# Recognizing a mixed hydrophobic and charged surface on an acyltransferase

An exposed protein surface that mixes aromatic, aliphatic and charged side chains sets a binder two tasks. It must cover the nonpolar groups while leaving the charges either hydrated or suitably paired. Here that surface belongs to UDP-3-O-(3-hydroxymyristoyl)glucosamine N-acyltransferase from Pseudomonadota, and the binder is a 78-residue miniprotein. All structures and binding effects described here come from a prediction model, not from experiment.

Target sequence: MIKSYLHWFPEIDESAFIAESADVMGRVKIGADSSIWYQSVLRGDVHDIEIGERSNIQDHSILHTSTNVSPCIVGNDVTIGHGVILHGCEVQDFCLVGMGSIIMDQAVLEEGCFLAAGSLVTERKILRGGYLYAGSPAKERRELTDEEKAFLKRSAAHYVEVSRNHKGA

Starting binder sequence: MKIKFEDVSFDMREVLLQLQILLFDDDDFGKQIKNFEDALEYAKKMMDKQKPSYLDDPKNKKEFYKNVKELYEIWKNR

Co-folded model of the target and the binder:
Amino acid sequence: MIKSYLHWFPEIDESAFIAESADVMGRVKIGADSSIWYQSVLRGDVHDIEIGERSNIQDHSILHTSTNVSPCIVGNDVTIGHGVILHGCEVQDFCLVGMGSIIMDQAVLEEGCFLAAGSLVTERKILRGGYLYAGSPAKERRELTDEEKAFLKRSAAHYVEVSRNHKGA
Amino acid sequence: MKIKFEDVSFDMREVLLQLQILLFDDDDFGKQIKNFEDALEYAKKMMDKQKPSYLDDPKNKKEFYKNVKELYEIWKNR
Repeated sequence: MIKSYLHWFPEIDESAFIAESADVMGRVKIGADSSIWYQSVLRGDVHDIEIGERSNIQDHSILHTSTNVSPCIVGNDVTIGHGVILHGCEVQDFCLVGMGSIIMDQAVLEEGCFLAAGSLVTERKILRGGYLYAGSPAKERRELTDEEKAFLKRSAAHYVEVSRNHKGA
Repeated sequence: MKIKFEDVSFDMREVLLQLQILLFDDDDFGKQIKNFEDALEYAKKMMDKQKPSYLDDPKNKKEFYKNVKELYEIWKNR
């Protein structure tokens, strides 16, 4: 359901796909060709939630924030895997966040991070771009290969294509 | 990337890539994998989240098991 919270109503680009079972409310902005998948929750009641262009928030993911701490910001061409928790963090362009990961307040994934499935990024951690991260807590493991960097881009593009099919259904 | 999964669906490739990364690049994960069945069970859980009911199709299941086994054997013999 897409809902207001007080005087705030989500600002969603016409091209974006929002699954019927997703809950998007309040202080939320969603850019062109982005997709919000089934049973995800974007709760914009105590701070801003911003999703850029061509980004995907996959099934069962939760985006929320803490009062007076930080917004939740997802850049362009970002893949947020199934069942991810993004809480008051920033995930910059071309990142891939593996399914089941948790990213906490004021953490930043710089452009082009690959975060493996099931990882925990603790508060205020800065993950430099171009690297693979894994674990709970997440640790920098190695530089991404050229093939892995290409996959980050392909993943975002793939979900743009797939989301158009779901929007037309 | 240790293995390239040509000619598999995008959803299968995503899961196999994640499993490969966890096996080769996360020592704590690798320590929990004592045999093929451990790797397969984890991979099946990821696949069920990635695309529910994907493994109900016998052709998909056979291909998935084959690729997980190949990945496990390469990792085990590293």

The binder's first helix lies across target Phe151, Phe114 and Leu132, while its third helix meets target His82, Met99 and Tyr159. Each candidate is compared with the parent sequence, the best design up to that point. Mutations always refer to the binder.

## M1R, D25Q and D26S

This candidate is predicted to bind far worse. In the parent sequence, binder Asp25 and Asp26, at the end of the first helix, form salt bridges with target Arg142 and Arg141, while Met1 has no steady contact. Removing both carboxylates is a plausible cause, but the candidate cannot be placed reliably on the target, so its contacts offer no test.

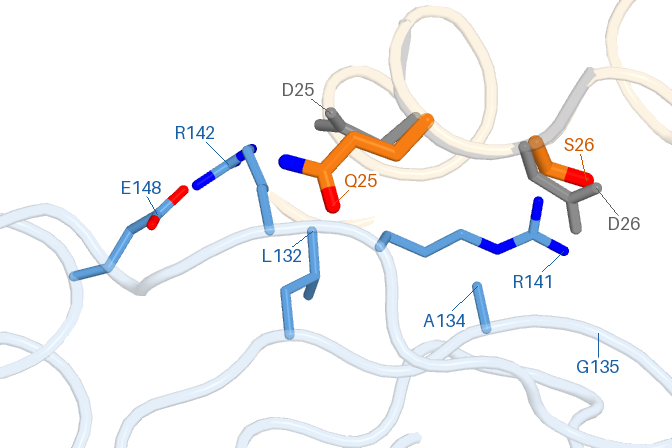
D25Q and D26S, overlaid on the earlier design's pose near target Arg141 and Arg142, with old side chains gray, new ones orange and target residues blue. In every panel, a dashed line is a polar contact in that particular model; the description keeps to bonds found in a majority of the models.

## M1H, L22I and K49R

A large unfavorable effect is computed for these mutations. Binder position 1 stays unengaged, and position 22 still only grazes target Ala116 and Ala117. In the third helix, Arg49 keeps the lysine's contact with target Met99 and adds packing and a backbone hydrogen bond with His82. These contacts do not explain the loss.

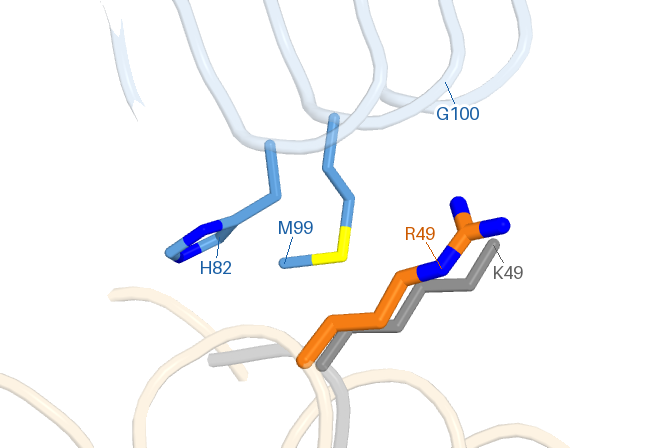
K49R beside target His82 and Met99.

## R13A

R13A is predicted to bind better. Arg13, in the binder's first helix, rests on target Phe151 but brings a positive charge close to target Arg154. Alanine scarcely reaches either, so relief of repulsion probably outweighs the lost packing. Binder Phe10 also gains contact with target Arg154, Gln18 with Phe114, and Met1 with Glu147. This candidate becomes the parent sequence.

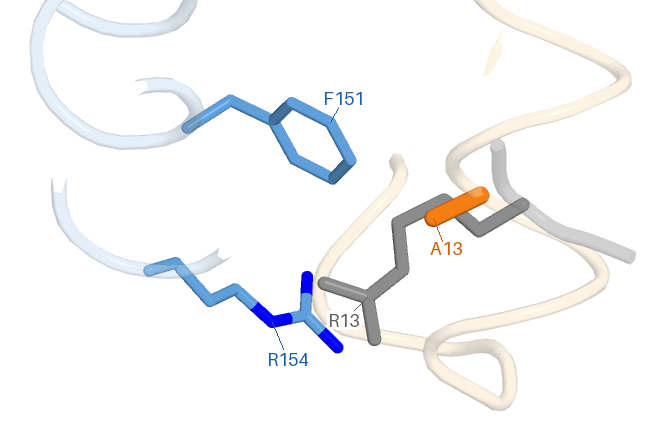
R13A beside target Phe151 and Arg154.

## F10N, Q18M and K49Q

Together these mutations are computed to be unfavorable. Binder Phe10 spreads across target Phe151, Arg154, Ser155, His158 and Tyr159, whereas asparagine hydrogen-bonds to Arg154 and His158 and packs only against the latter. Met18 trades a hydrogen bond to the target's Ala117 backbone for nonpolar contact, and Gln49 loses the backbone hydrogen bond with target His82. Any of these losses could contribute.

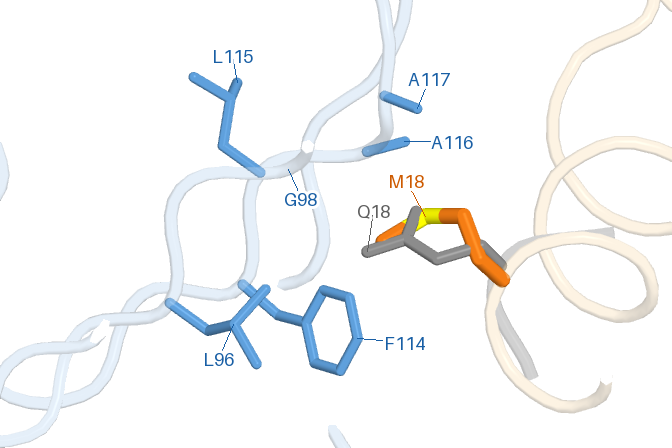
Q18M near target Phe114, Ala116 and Ala117.

## M1H, M46T and K49Y

The model predicts much worse binding for this combination. Binder Thr46 and Tyr49 both still touch target Met99, but the backbone hydrogen bond with His82 disappears. His1 gives up the methionine's contacts with target Glu147 and Glu148. Farther away, binder Gln18 loses target Phe114 and Ala117, and Asp26 loses Ala134, suggesting a disturbance across the interface.

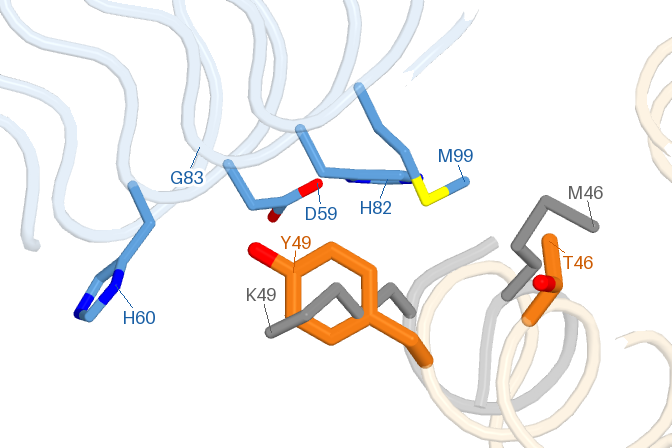
K49Y and M46T near target His82 and Met99.

## E14Y, L17I and Q50N

This candidate is expected to bind worse. Binder Tyr14 adds target Met99 to its contact with Phe151, and Ile17 keeps the leucine's partners, Phe114 and Phe151. Asn50, one methylene shorter than glutamine, no longer hydrogen-bonds to target His82 and Tyr159. Insufficient reach may matter, although the mutation is not isolated.

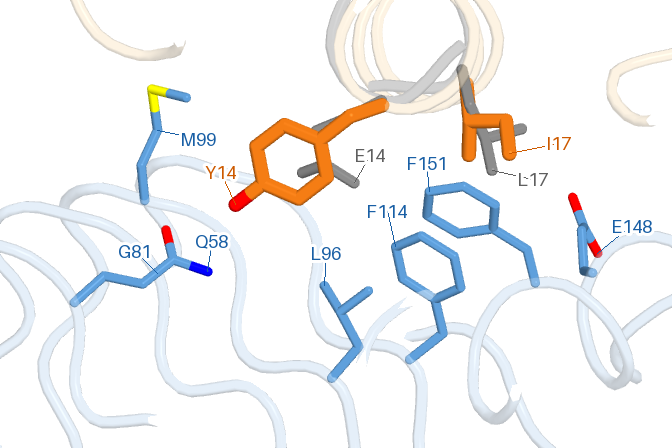
E14Y and L17I near target Met99, Phe114 and Phe151.

## V8L, S9P and L17M

These mutations are computed to be favorable. In the loop before the binder's first helix, Leu8 forms a backbone hydrogen bond with target Arg154, which valine only brushed. Pro9 remains peripheral but may stiffen the loop. Flexible Met17 keeps target Phe114 and Phe151 and extends to Glu148, while binder Phe5 gains contact with Glu147. The credit cannot be divided, and all three mutations enter the parent sequence.

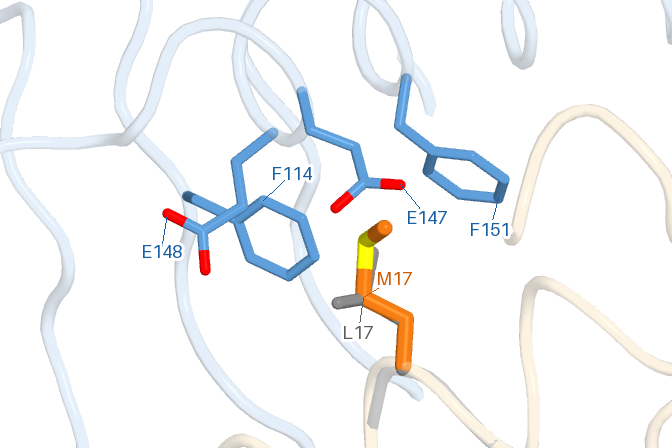
L17M among target Phe114, Glu148 and Phe151.

## F10H

On its own, F10H is predicted to bind worse. Histidine retains target Phe151, Ser155 and His158 but loses Arg154 and Tyr159, and binder Gln50 loses its hydrogen bond to target His82. The smaller, more polar ring apparently covers this stretch of target helix less well.

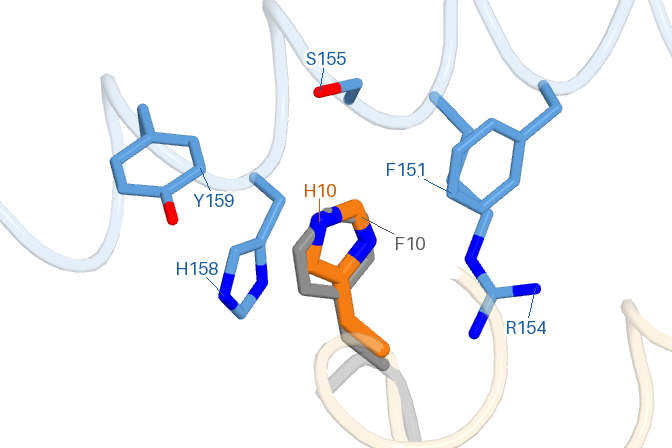
F10H against target Phe151, Arg154, Ser155, His158 and Tyr159.

## I3V, E6M and F10H

The computed effect of this set is unfavorable. Binder Met6, replacing a barely engaged loop glutamate, packs against target Glu147, Ala150, Phe151 and Arg154 and makes backbone hydrogen bonds. However, His10 again covers less than phenylalanine, binder Phe5 loses its backbone hydrogen bond with target Arg154, and Val3 has no steady contact. The added loop contacts do not appear to compensate.

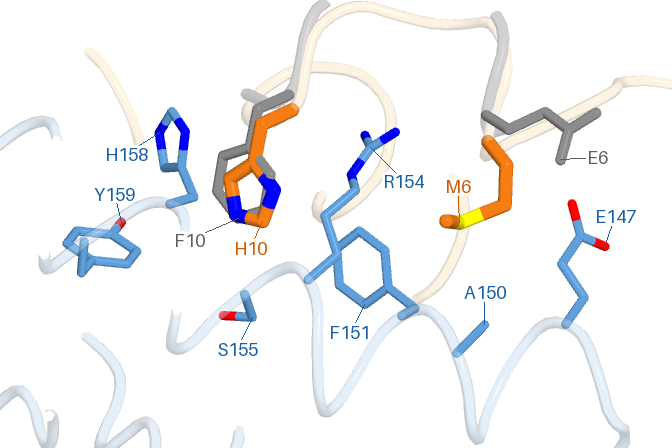
F10H and E6M along the target helix from Glu147 to Tyr159.

## I3V, E6M and E14Y

Predicted binding is worse for this candidate. Binder Val3 stays marginal, Met6 packs against target Glu147 and Arg154, and Tyr14 reaches target Leu96 as well as Phe151. The contacts do not account for the result, which shows that touching more surface need not improve a design.

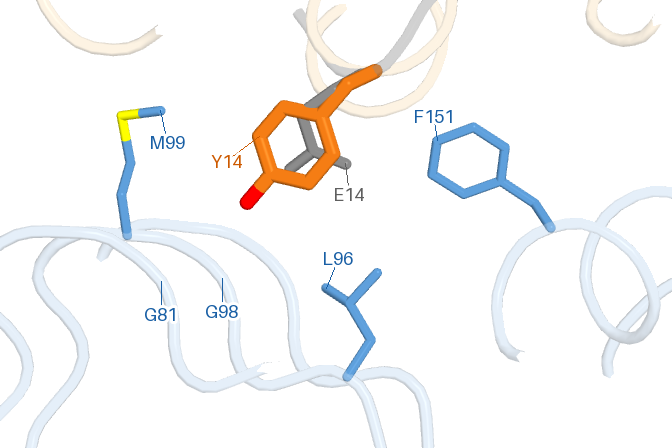
E14Y near target Leu96 and Phe151.

## I21F, D25Y and Q50D

This combination is computed to be strongly unfavorable. Binder Phe21 keeps target Phe114 and Leu132 and adds Ala116 and Glu148. Tyr25 preserves the aspartate's packing but replaces its salt bridge to target Arg142 with a hydrogen bond. Asp50 bonds to target His82 but not Tyr159. Elsewhere, binder Lys49 leaves target Met99, and Glu6 approaches the like-charged Glu147. Poorer charge matching may contribute, as may crowding by the new rings.

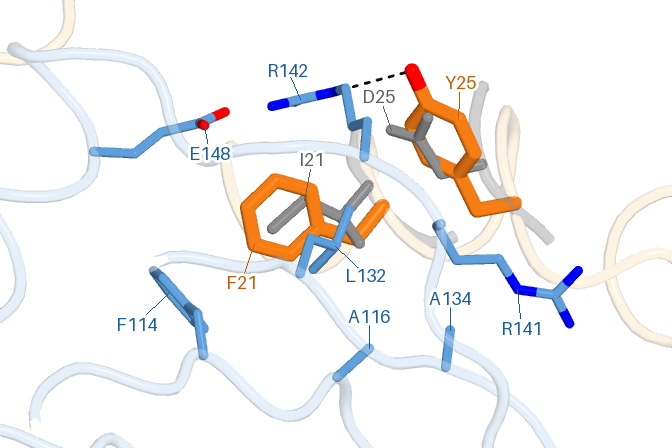
D25Y and I21F near target Phe114, Leu132, Arg141 and Arg142.

## F5E

F5E is predicted to bind worse. This binder loop position keeps its backbone hydrogen bond with target Arg154 and gains a salt bridge to it, but stops packing against Glu147. An exposed ion pair competes with water and may be worth less than the surface the ring covers.

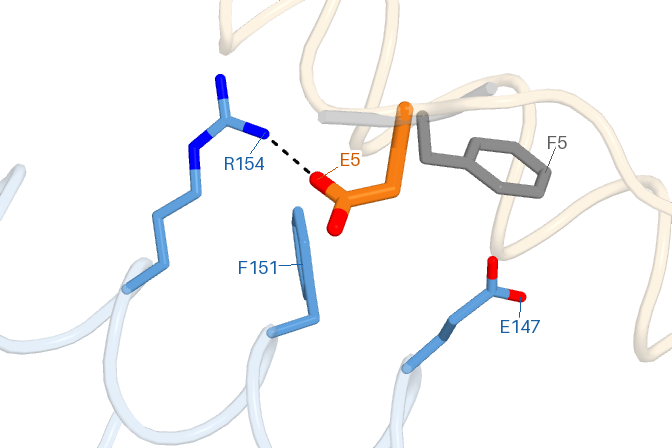
F5E near target Glu147 and Arg154.

## D11L, E14M and Q18T

Much worse binding is predicted for these first-helix mutations. Binder Leu11 loses a faint contact with target His158, and Met14 still meets Phe151. The short, branched Thr18 fails to make glutamine's hydrogen bond to the target's Ala117 backbone, and binder Lys49 loses target Met99. The missing hydrogen bond is a plausible but unproven cause.

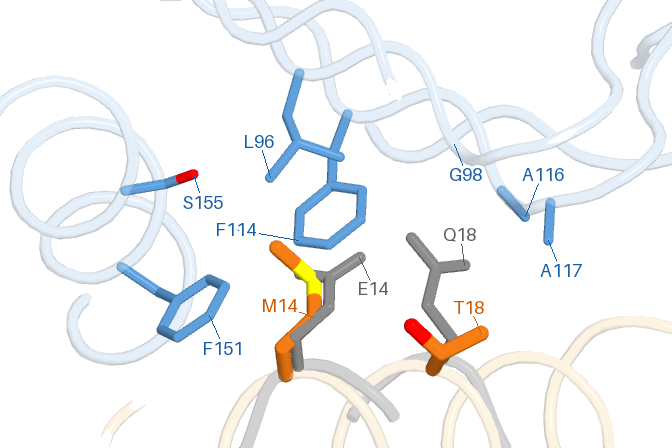
Q18T and E14M near target Ala117 and Phe151.

## E14A, Q20R and Q32T

This candidate is predicted to bind better. Binder Arg20 forms salt bridges with target Glu147 and Glu148, where glutamine had no steady partner. Ala14 maintains contact with target Phe151 while removing a carboxylate from a nonpolar neighborhood. Position 32, in the binder's second helix, stays clear of the target. Better charge matching is a reasonable inference, and the three mutations are carried forward together.

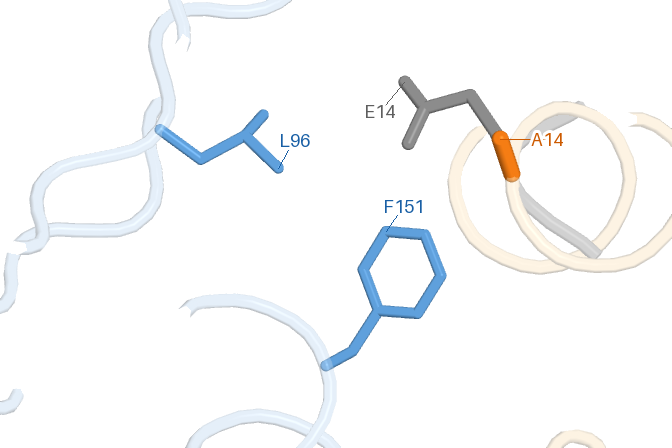
E14A near target Leu96 and Phe151.

## L8W, K49R and Q50M

The prediction for this trio is unfavorable. Binder Trp8 keeps the backbone hydrogen bond with target Arg154 and adds nothing. Arg49 retains its backbone bond with target His82 but no longer packs against it. Met50 cannot supply glutamine's hydrogen bond to target Tyr159, so the loss may lie around the third helix.

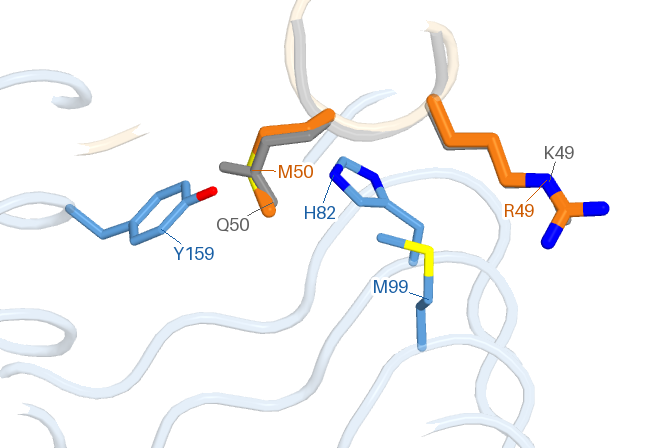
K49R and Q50M near target His82, Met99 and Tyr159.

## F10I

F10I alone is computed to be highly unfavorable. Isoleucine touches target Phe151, Arg154 and His158 but loses Ser155 and Tyr159. Together with the histidine result, this suggests that the site needs both a broad ring and a nonpolar character.

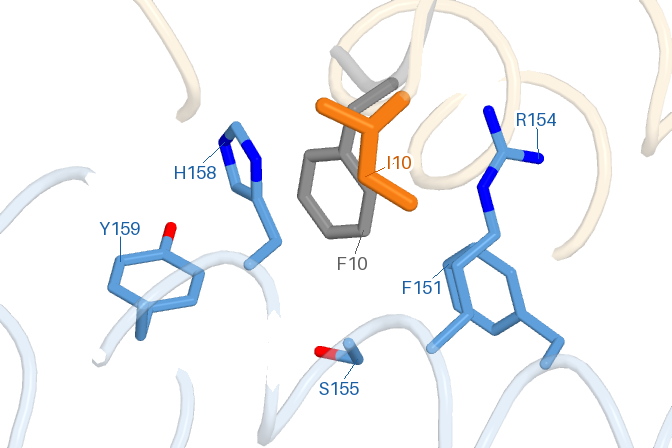
F10I beside target Phe151, Arg154, Ser155, His158 and Tyr159.

## The resulting design

The best design carries V8L, S9P, R13A, E14A, L17M, Q20R and Q32T. It is predicted to bind far better than the starting binder, and its interface is modelled with confidence.

Final binder sequence: MKIKFEDLPFDMAAVLMQLRILLFDDDDFGKTIKNFEDALEYAKKMMDKQKPSYLDDPKNKKEFYKNVKELYEIWKNR

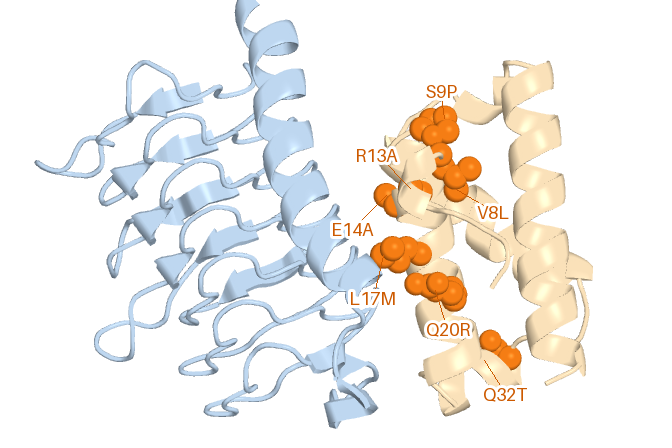
The final complex, with the target pale blue, the binder pale orange and side chains that differ from the start as orange spheres.

## What the target asks of a binder

The predictions favor a nonpolar center. Binder Phe10 covers the target helix from Phe151 to Tyr159, and Ala14, Met17 and Ile21 continue across target Phe151, Phe114 and Leu132. In the binder's leading loop, Phe5 covers target Glu147 and, like Leu8, makes a backbone hydrogen bond with Arg154. Binder Met46 and Lys49 cover target Met99.

Around this center, the favored designs place binder Arg20 opposite target Glu147 and Glu148, and Asp25 and Asp26 near target Arg141 and Arg142. Glutamines at binder positions 18 and 50 reach the target's Ala117 backbone and Tyr159. These preferences rest on combined mutations and are therefore less certain.

Single mutations give the clearest advice on what to avoid. The predictions disfavor arginine at binder position 13 beside target Arg154, histidine or isoleucine in place of Phe10, and exchanging the Phe5 ring for a salt bridge.